# Minibinder replacements against a 2Fe-2S cluster binding domain

The target was a 2Fe-2S iron-sulfur cluster binding domain-containing protein from Pseudomonadota.

Target sequence: MPNVTFSSPLLSHPVTIFTADEESSNVLALAEAHRIPLPHVCGRGECGDCMIDVLTLSGKLLGSILTEKEKARLSAAGKMTPEDIRLAEAKDIAPRYRLACQFVPRYEDVLVKFSGRPGDA

Starting binder: SREKLRLIRRYEREFEREFDKLLQQLIRADDEEFIREFLRFQRSFNNMLQRFRALADQIDPETFKREFLRRLREERRRFERILREFRRKHNQ

All structures and changes in binding described here were predicted by computation, and none was measured.

## 1. Position 43

Histidine in place of Arg43, in the binder's second helix, gave a predicted gain over the starting design. Arginine had formed a salt bridge with target Asp109. Histidine lay against both Asp109 and target Asn3 and hydrogen-bonded to each, so a compact polar ring may suit this site better than a long, flexible cation. Elsewhere, binder Asp20 and Gln42 gained contacts with target His13 and Thr16, respectively, while binder Arg36 lost touch with target Leu55. This mutant became the template.

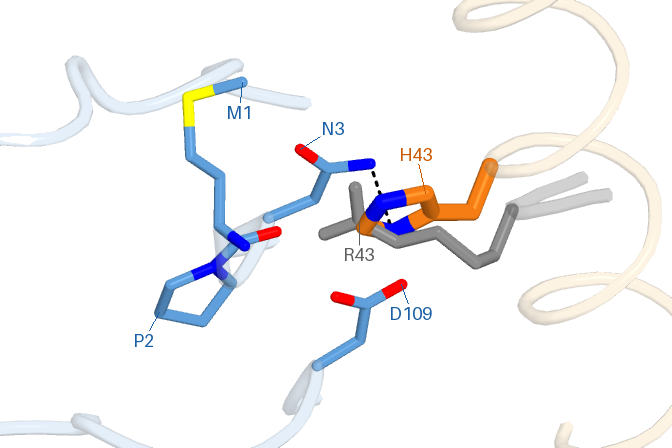
Histidine (orange) in place of binder Arg43 (gray), with target Met1, Pro2, Asn3 and Asp109 (blue). Each close-up shows one of several predicted models, with close polar atoms joined by dashes; the text goes by what most predictions agree on, which may be fewer bonds.

## 2. Position 42

Alanine in place of Gln42, in the second helix, was strongly disfavored by the calculation. Glutamine had rested against Thr16 on a target strand, which a methyl group is probably too short to reach. The mutant could not be placed reliably on the target, and the template was kept.

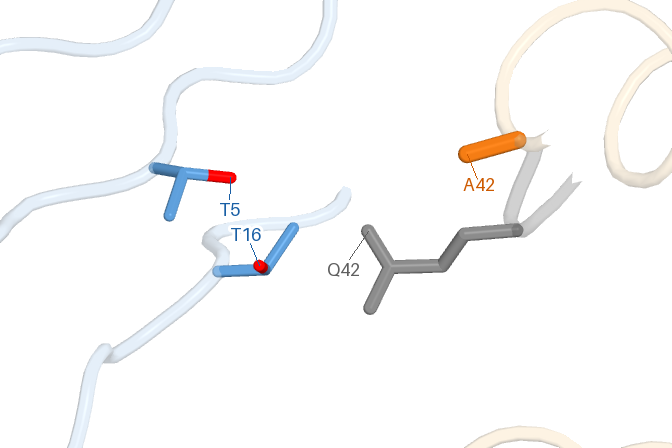
Alanine in place of binder Gln42, with target Thr5 and Thr16.

## 3. Positions 32 and 35

Glutamine in place of Glu32, together with leucine in place of Ile35, produced a large predicted loss. Both original residues, early in the second helix, had touched target Leu55, and Ile35 had also met target Leu111. No dependable binding arrangement emerged. Either the lost charge or the altered branching could have been responsible, and neither replacement was retained.

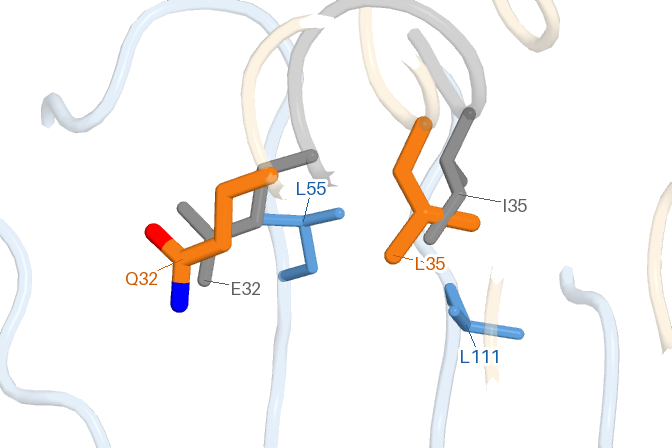
Glutamine and leucine in place of binder Glu32 and Ile35, with target Leu55 and Leu111.

## 4. Position 32

With aspartate in place of Glu32, predicted affinity was essentially unchanged. The shorter acid still touched target Leu55, while binder Arg36 and Arg40 gained contacts with target Leu55 and Leu57, respectively. Side-chain length seemed to matter little here, and the template kept its glutamate.

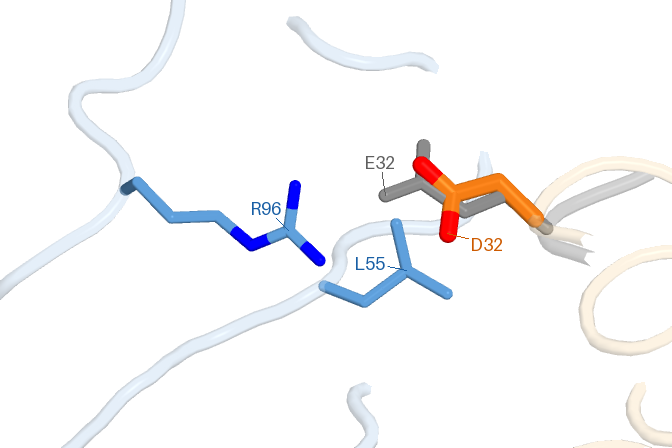
Aspartate in place of binder Glu32, with target Leu55 and Arg96.

## 5. Position 23

Isoleucine in place of Leu23, in the first helix, was predicted to destabilize the complex severely. Leucine had leaned on the ring of Pro14 in a target loop, whereas the mutant had no trustworthy placement. Isoleucine is just as large and nonpolar but branches nearer the backbone, which suggested that shape mattered at this contact. Leucine stayed.

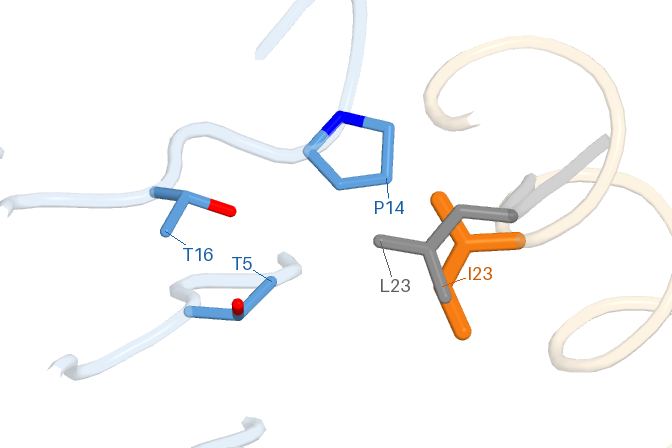
Isoleucine in place of binder Leu23, with target Thr5, Pro14 and Thr16.

## 6. Position 20

Serine in place of Asp20, in the first helix, was predicted to be advantageous. Aspartate had touched and hydrogen-bonded to target His13, while serine only grazed His13 and Pro14. Binder Arg36 regained its contact with target Leu55, and binder His43 no longer lay closely against target Asn3. These contacts did not readily explain the gain, although shedding a charge that is costly to desolvate may have helped. The mutant became the template.

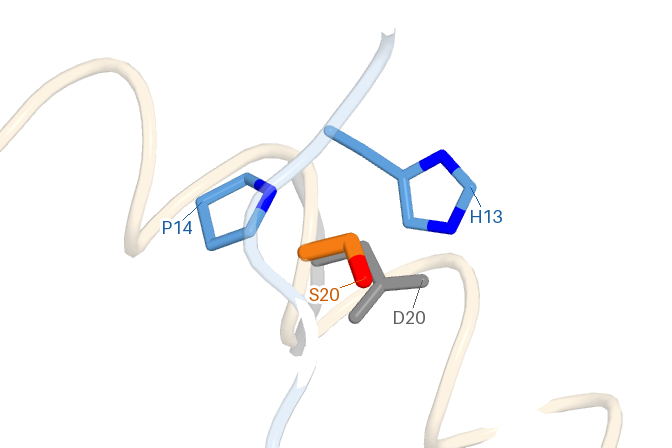
Serine in place of binder Asp20, with target His13 and Pro14.

## 7. Positions 27 and 30

Predicted affinity was far lower with phenylalanine in place of Ile27 and asparagine in place of Asp30. Ile27, in the first helix, had spanned target Pro14 and Leu111, while Asp30, in the following loop, had only brushed target Lys113. The mutant's position on the target was uncertain. An aromatic ring may have crowded the isoleucine's site, but the lost charge could also have contributed. Both replacements were dropped.

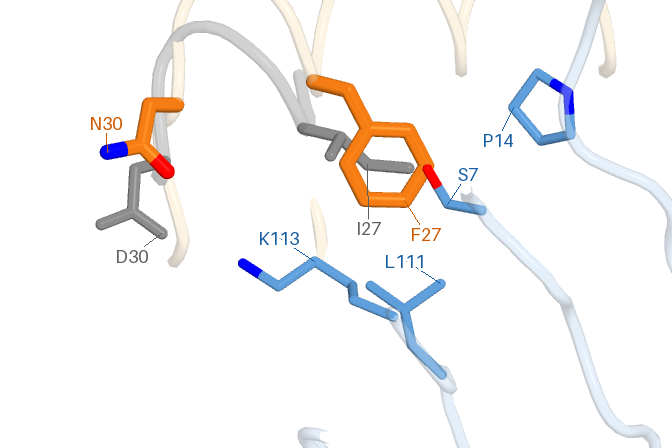
Phenylalanine and asparagine in place of binder Ile27 and Asp30, with target Ser7, Pro14, Leu111 and Lys113.

## 8. Position 20

Valine in place of Ser20 was predicted to be tolerated, with no clear gain or loss. It made fuller contact with target His13 than serine had, so touching that ring more closely was apparently not enough to help. The template retained serine.

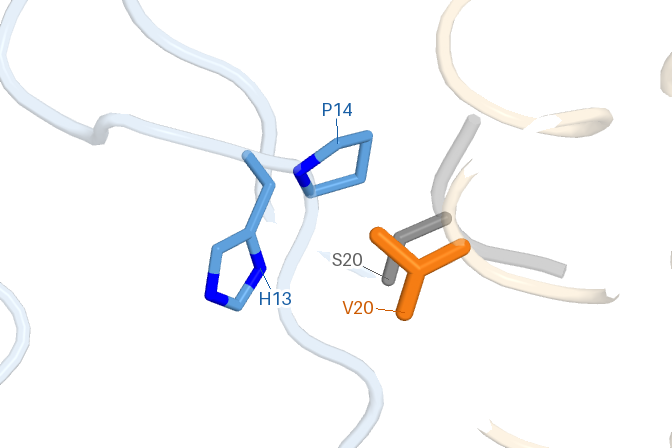
Valine in place of binder Ser20, with target His13 and Pro14.

## 9. Position 23

A large predicted loss followed from alanine in place of Leu23. Alanine still reached target Pro14, but with much less nonpolar surface. Binder Gln42 gained a hydrogen bond to target Thr5, and binder Arg40 lost one to the backbone of target Leu57. Taken with the isoleucine mutant, this suggested that the site needed both leucine's bulk and its shape. The template was unchanged.

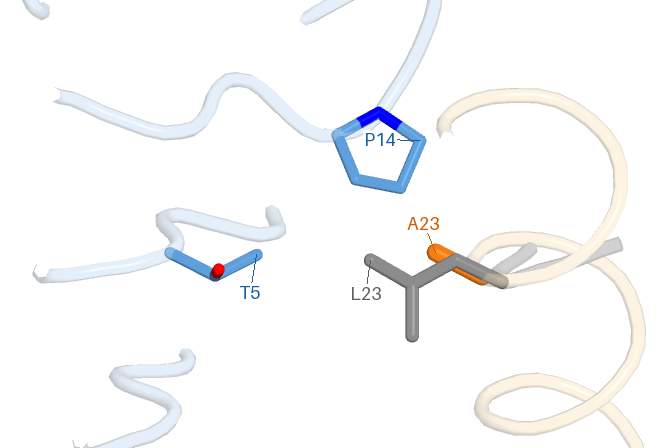
Alanine in place of binder Leu23, with target Thr5 and Pro14.

## 10. Position 27

Valine in place of Ile27 was disfavored by the calculation. Isoleucine had sat against target Pro14 and Leu111, but valine, one carbon smaller, made only glancing contact with target Ser7, Leu111 and Lys113. It probably left this nonpolar site underfilled, and isoleucine was kept.

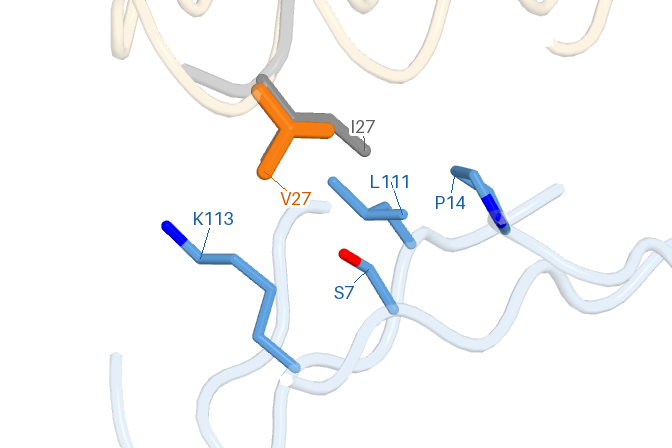
Valine in place of binder Ile27, with target Ser7, Pro14, Leu111 and Lys113.

## 11. Positions 19 and 20

Alanines in place of Phe19 and Ser20 were together predicted to stabilize the complex. Position 19 had no lasting target contact before or after. Ala20 settled against target His13, which serine had only skimmed, but valine had done the same without benefit. Alanine's preference for helices, or an internal adjustment after removal of the phenyl ring, might explain the gain; neither replacement was tested alone. Both entered the template.

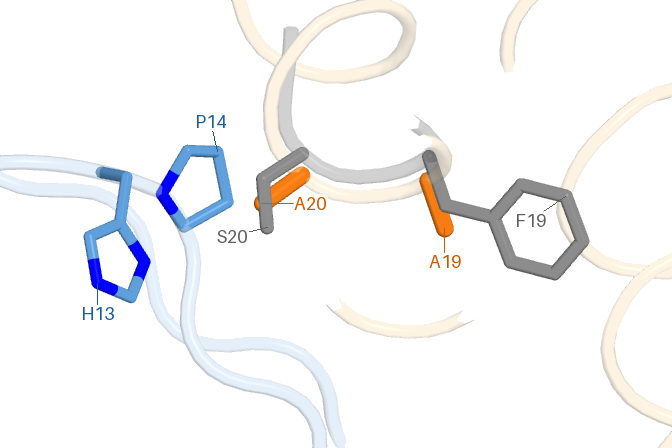
Alanines in place of binder Phe19 and Ser20, with target His13 and Pro14.

## 12. Positions 24 and 46

Glutamate in place of Gln24, combined with arginine in place of Asn46, lowered predicted affinity. In the first helix, glutamate preserved the contact with target Pro14 but lost glutamine's hydrogen bond to the backbone of target Ser12, plausibly because a carboxylate cannot donate one. In the second helix, arginine kept asparagine's contact with target Phe18 and added a hydrogen bond to the backbone of target Met1. Binder His43 also lost its bond to target Asn3. The loss could not be assigned to one replacement, and the template stood.

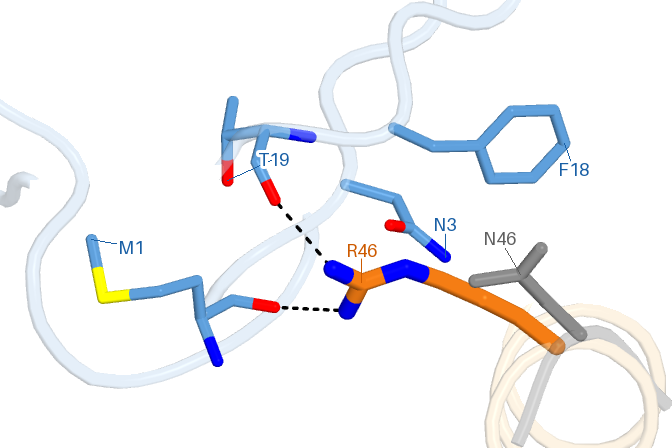
Arginine in place of binder Asn46, with target Met1, Asn3, Phe18 and Thr19.

## 13. Positions 20 and 46

Asparagine in place of binder Ala20, again with arginine in place of Asn46, was predicted to be damaging. Asparagine added a hydrogen bond to the existing contact with target His13, arginine reached target Thr16 as well as Phe18, and binder Asp30 formed a salt bridge with target Lys113. However, binder Gln42 lost its hydrogen bond and contact with Thr16, and binder Ile27 lost touch with target Pro14. Arginine may have displaced Gln42, though its effect was not isolated. Neither replacement was carried forward.

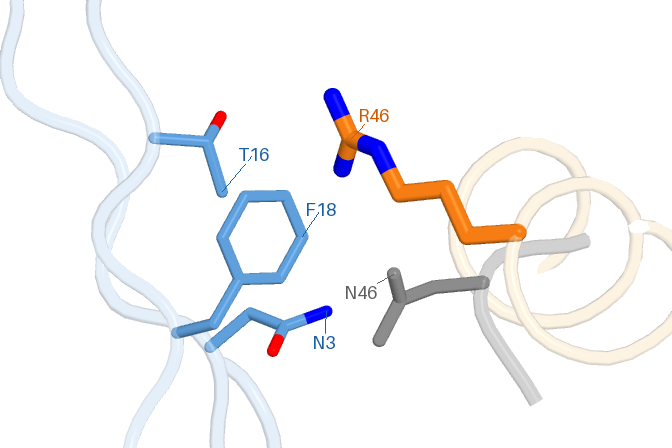
Arginine in place of binder Asn46, with target Asn3, Thr16 and Phe18.

## 14. Position 46

Isoleucine in place of Asn46 was about neutral in the calculation. Like asparagine, it lay against target Phe18, and a more hydrophobic partner for that ring brought no evident advantage. Asparagine remained in the template.

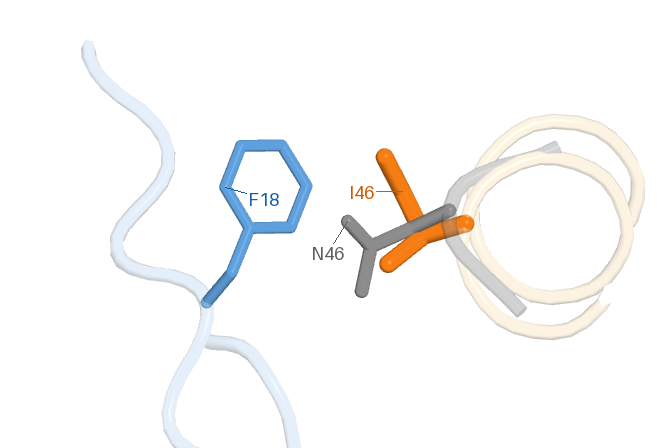
Isoleucine in place of binder Asn46, with target Phe18.

## 15. Position 50

Tyrosine in place of Gln50, farther along the second helix, led to a predicted loss. The ring made firmer contact with the target's Ala20 than glutamine had, but binder His43 lost its hydrogen bond to target Asn3. Added bulk at this edge may have shifted the helix away from a more useful interaction. The replacement was not kept.

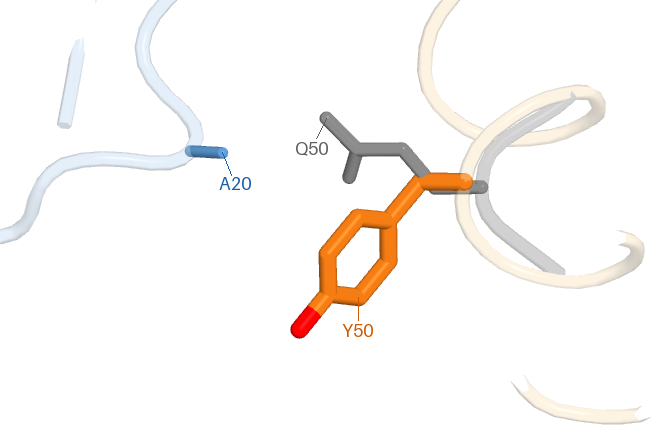
Tyrosine in place of binder Gln50, with target Ala20.

## 16. Positions 24 and 42

Leucines in place of Gln24 and Gln42 were predicted to destabilize the complex. Leu24 still touched target Pro14 but could not hydrogen-bond to the backbone of target Ser12. Leu42 lost glutamine's hydrogen bond to target Thr16 and kept only marginal contact with Thr16 and Phe18. Both amides probably served purposes that hydrocarbon could not, though their separate shares were unresolved. The template kept both glutamines.

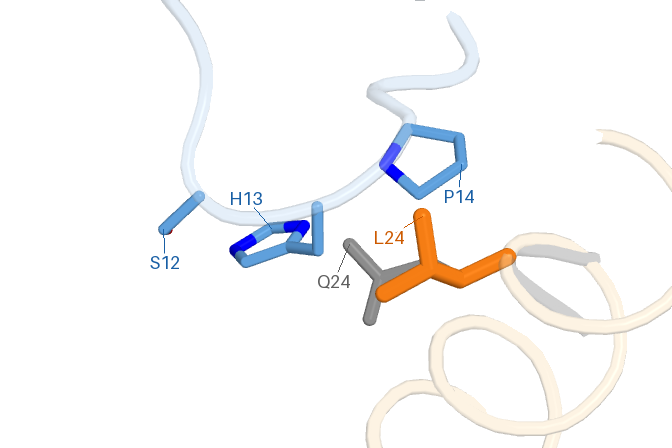
Leucine in place of binder Gln24, with target Ser12, His13 and Pro14.

## 17. The final design and what the target favored

The best design was the template from mutant 11, with alanines in place of Phe19 and Asp20 and histidine in place of Arg43. Its predicted affinity was far higher than that of the starting binder, and its interface was modelled with confidence.

Final binder: SREKLRLIRRYEREFEREAAKLLQQLIRADDEEFIREFLRFQHSFNNMLQRFRALADQIDPETFKREFLRRLREERRRFERILREFRRKHNQ

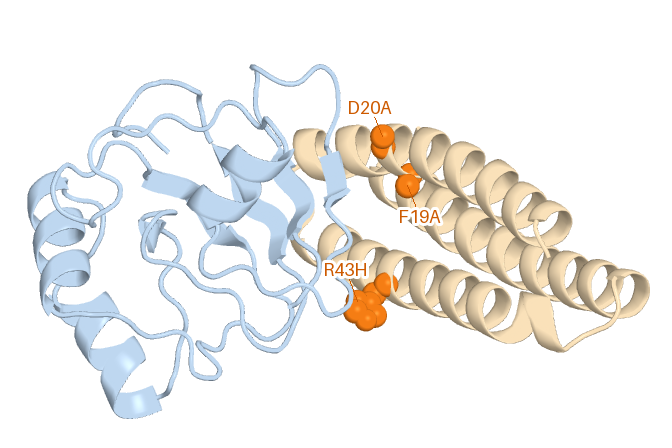
The final complex, with the target in pale blue, the binder in pale orange and the side chains that differ from the start as orange spheres.

The predictions favored closely fitted aliphatic residues in the first helix: Leu23 against target Pro14, and Ile27 across Pro14 and target Leu111. Smaller side chains at either position, or different branching at 23, were disfavored. Near target His13, the calculations preferred a small, uncharged residue at binder position 20, with alanine, accompanied by Ala19, in the best design.

In the second helix, binder Ile35 met target Leu55 and Leu111, with either acid tolerated at position 32. Binder Arg36, Leu39 and Arg40 covered target Leu57, and the arginines also bonded to the target backbone there, although these three residues were never varied.

The favored polar groups were binder His43 bridging target Asn3 and Asp109, Gln42 at target Thr16 and, on evidence from double mutants only, Gln24 at the backbone of target Ser12. Binder position 46 accepted asparagine or isoleucine against target Phe18. The predictions argued against removing either glutamine's amide, against tyrosine at 50 and, less certainly, against arginine at 46 or phenylalanine at 27.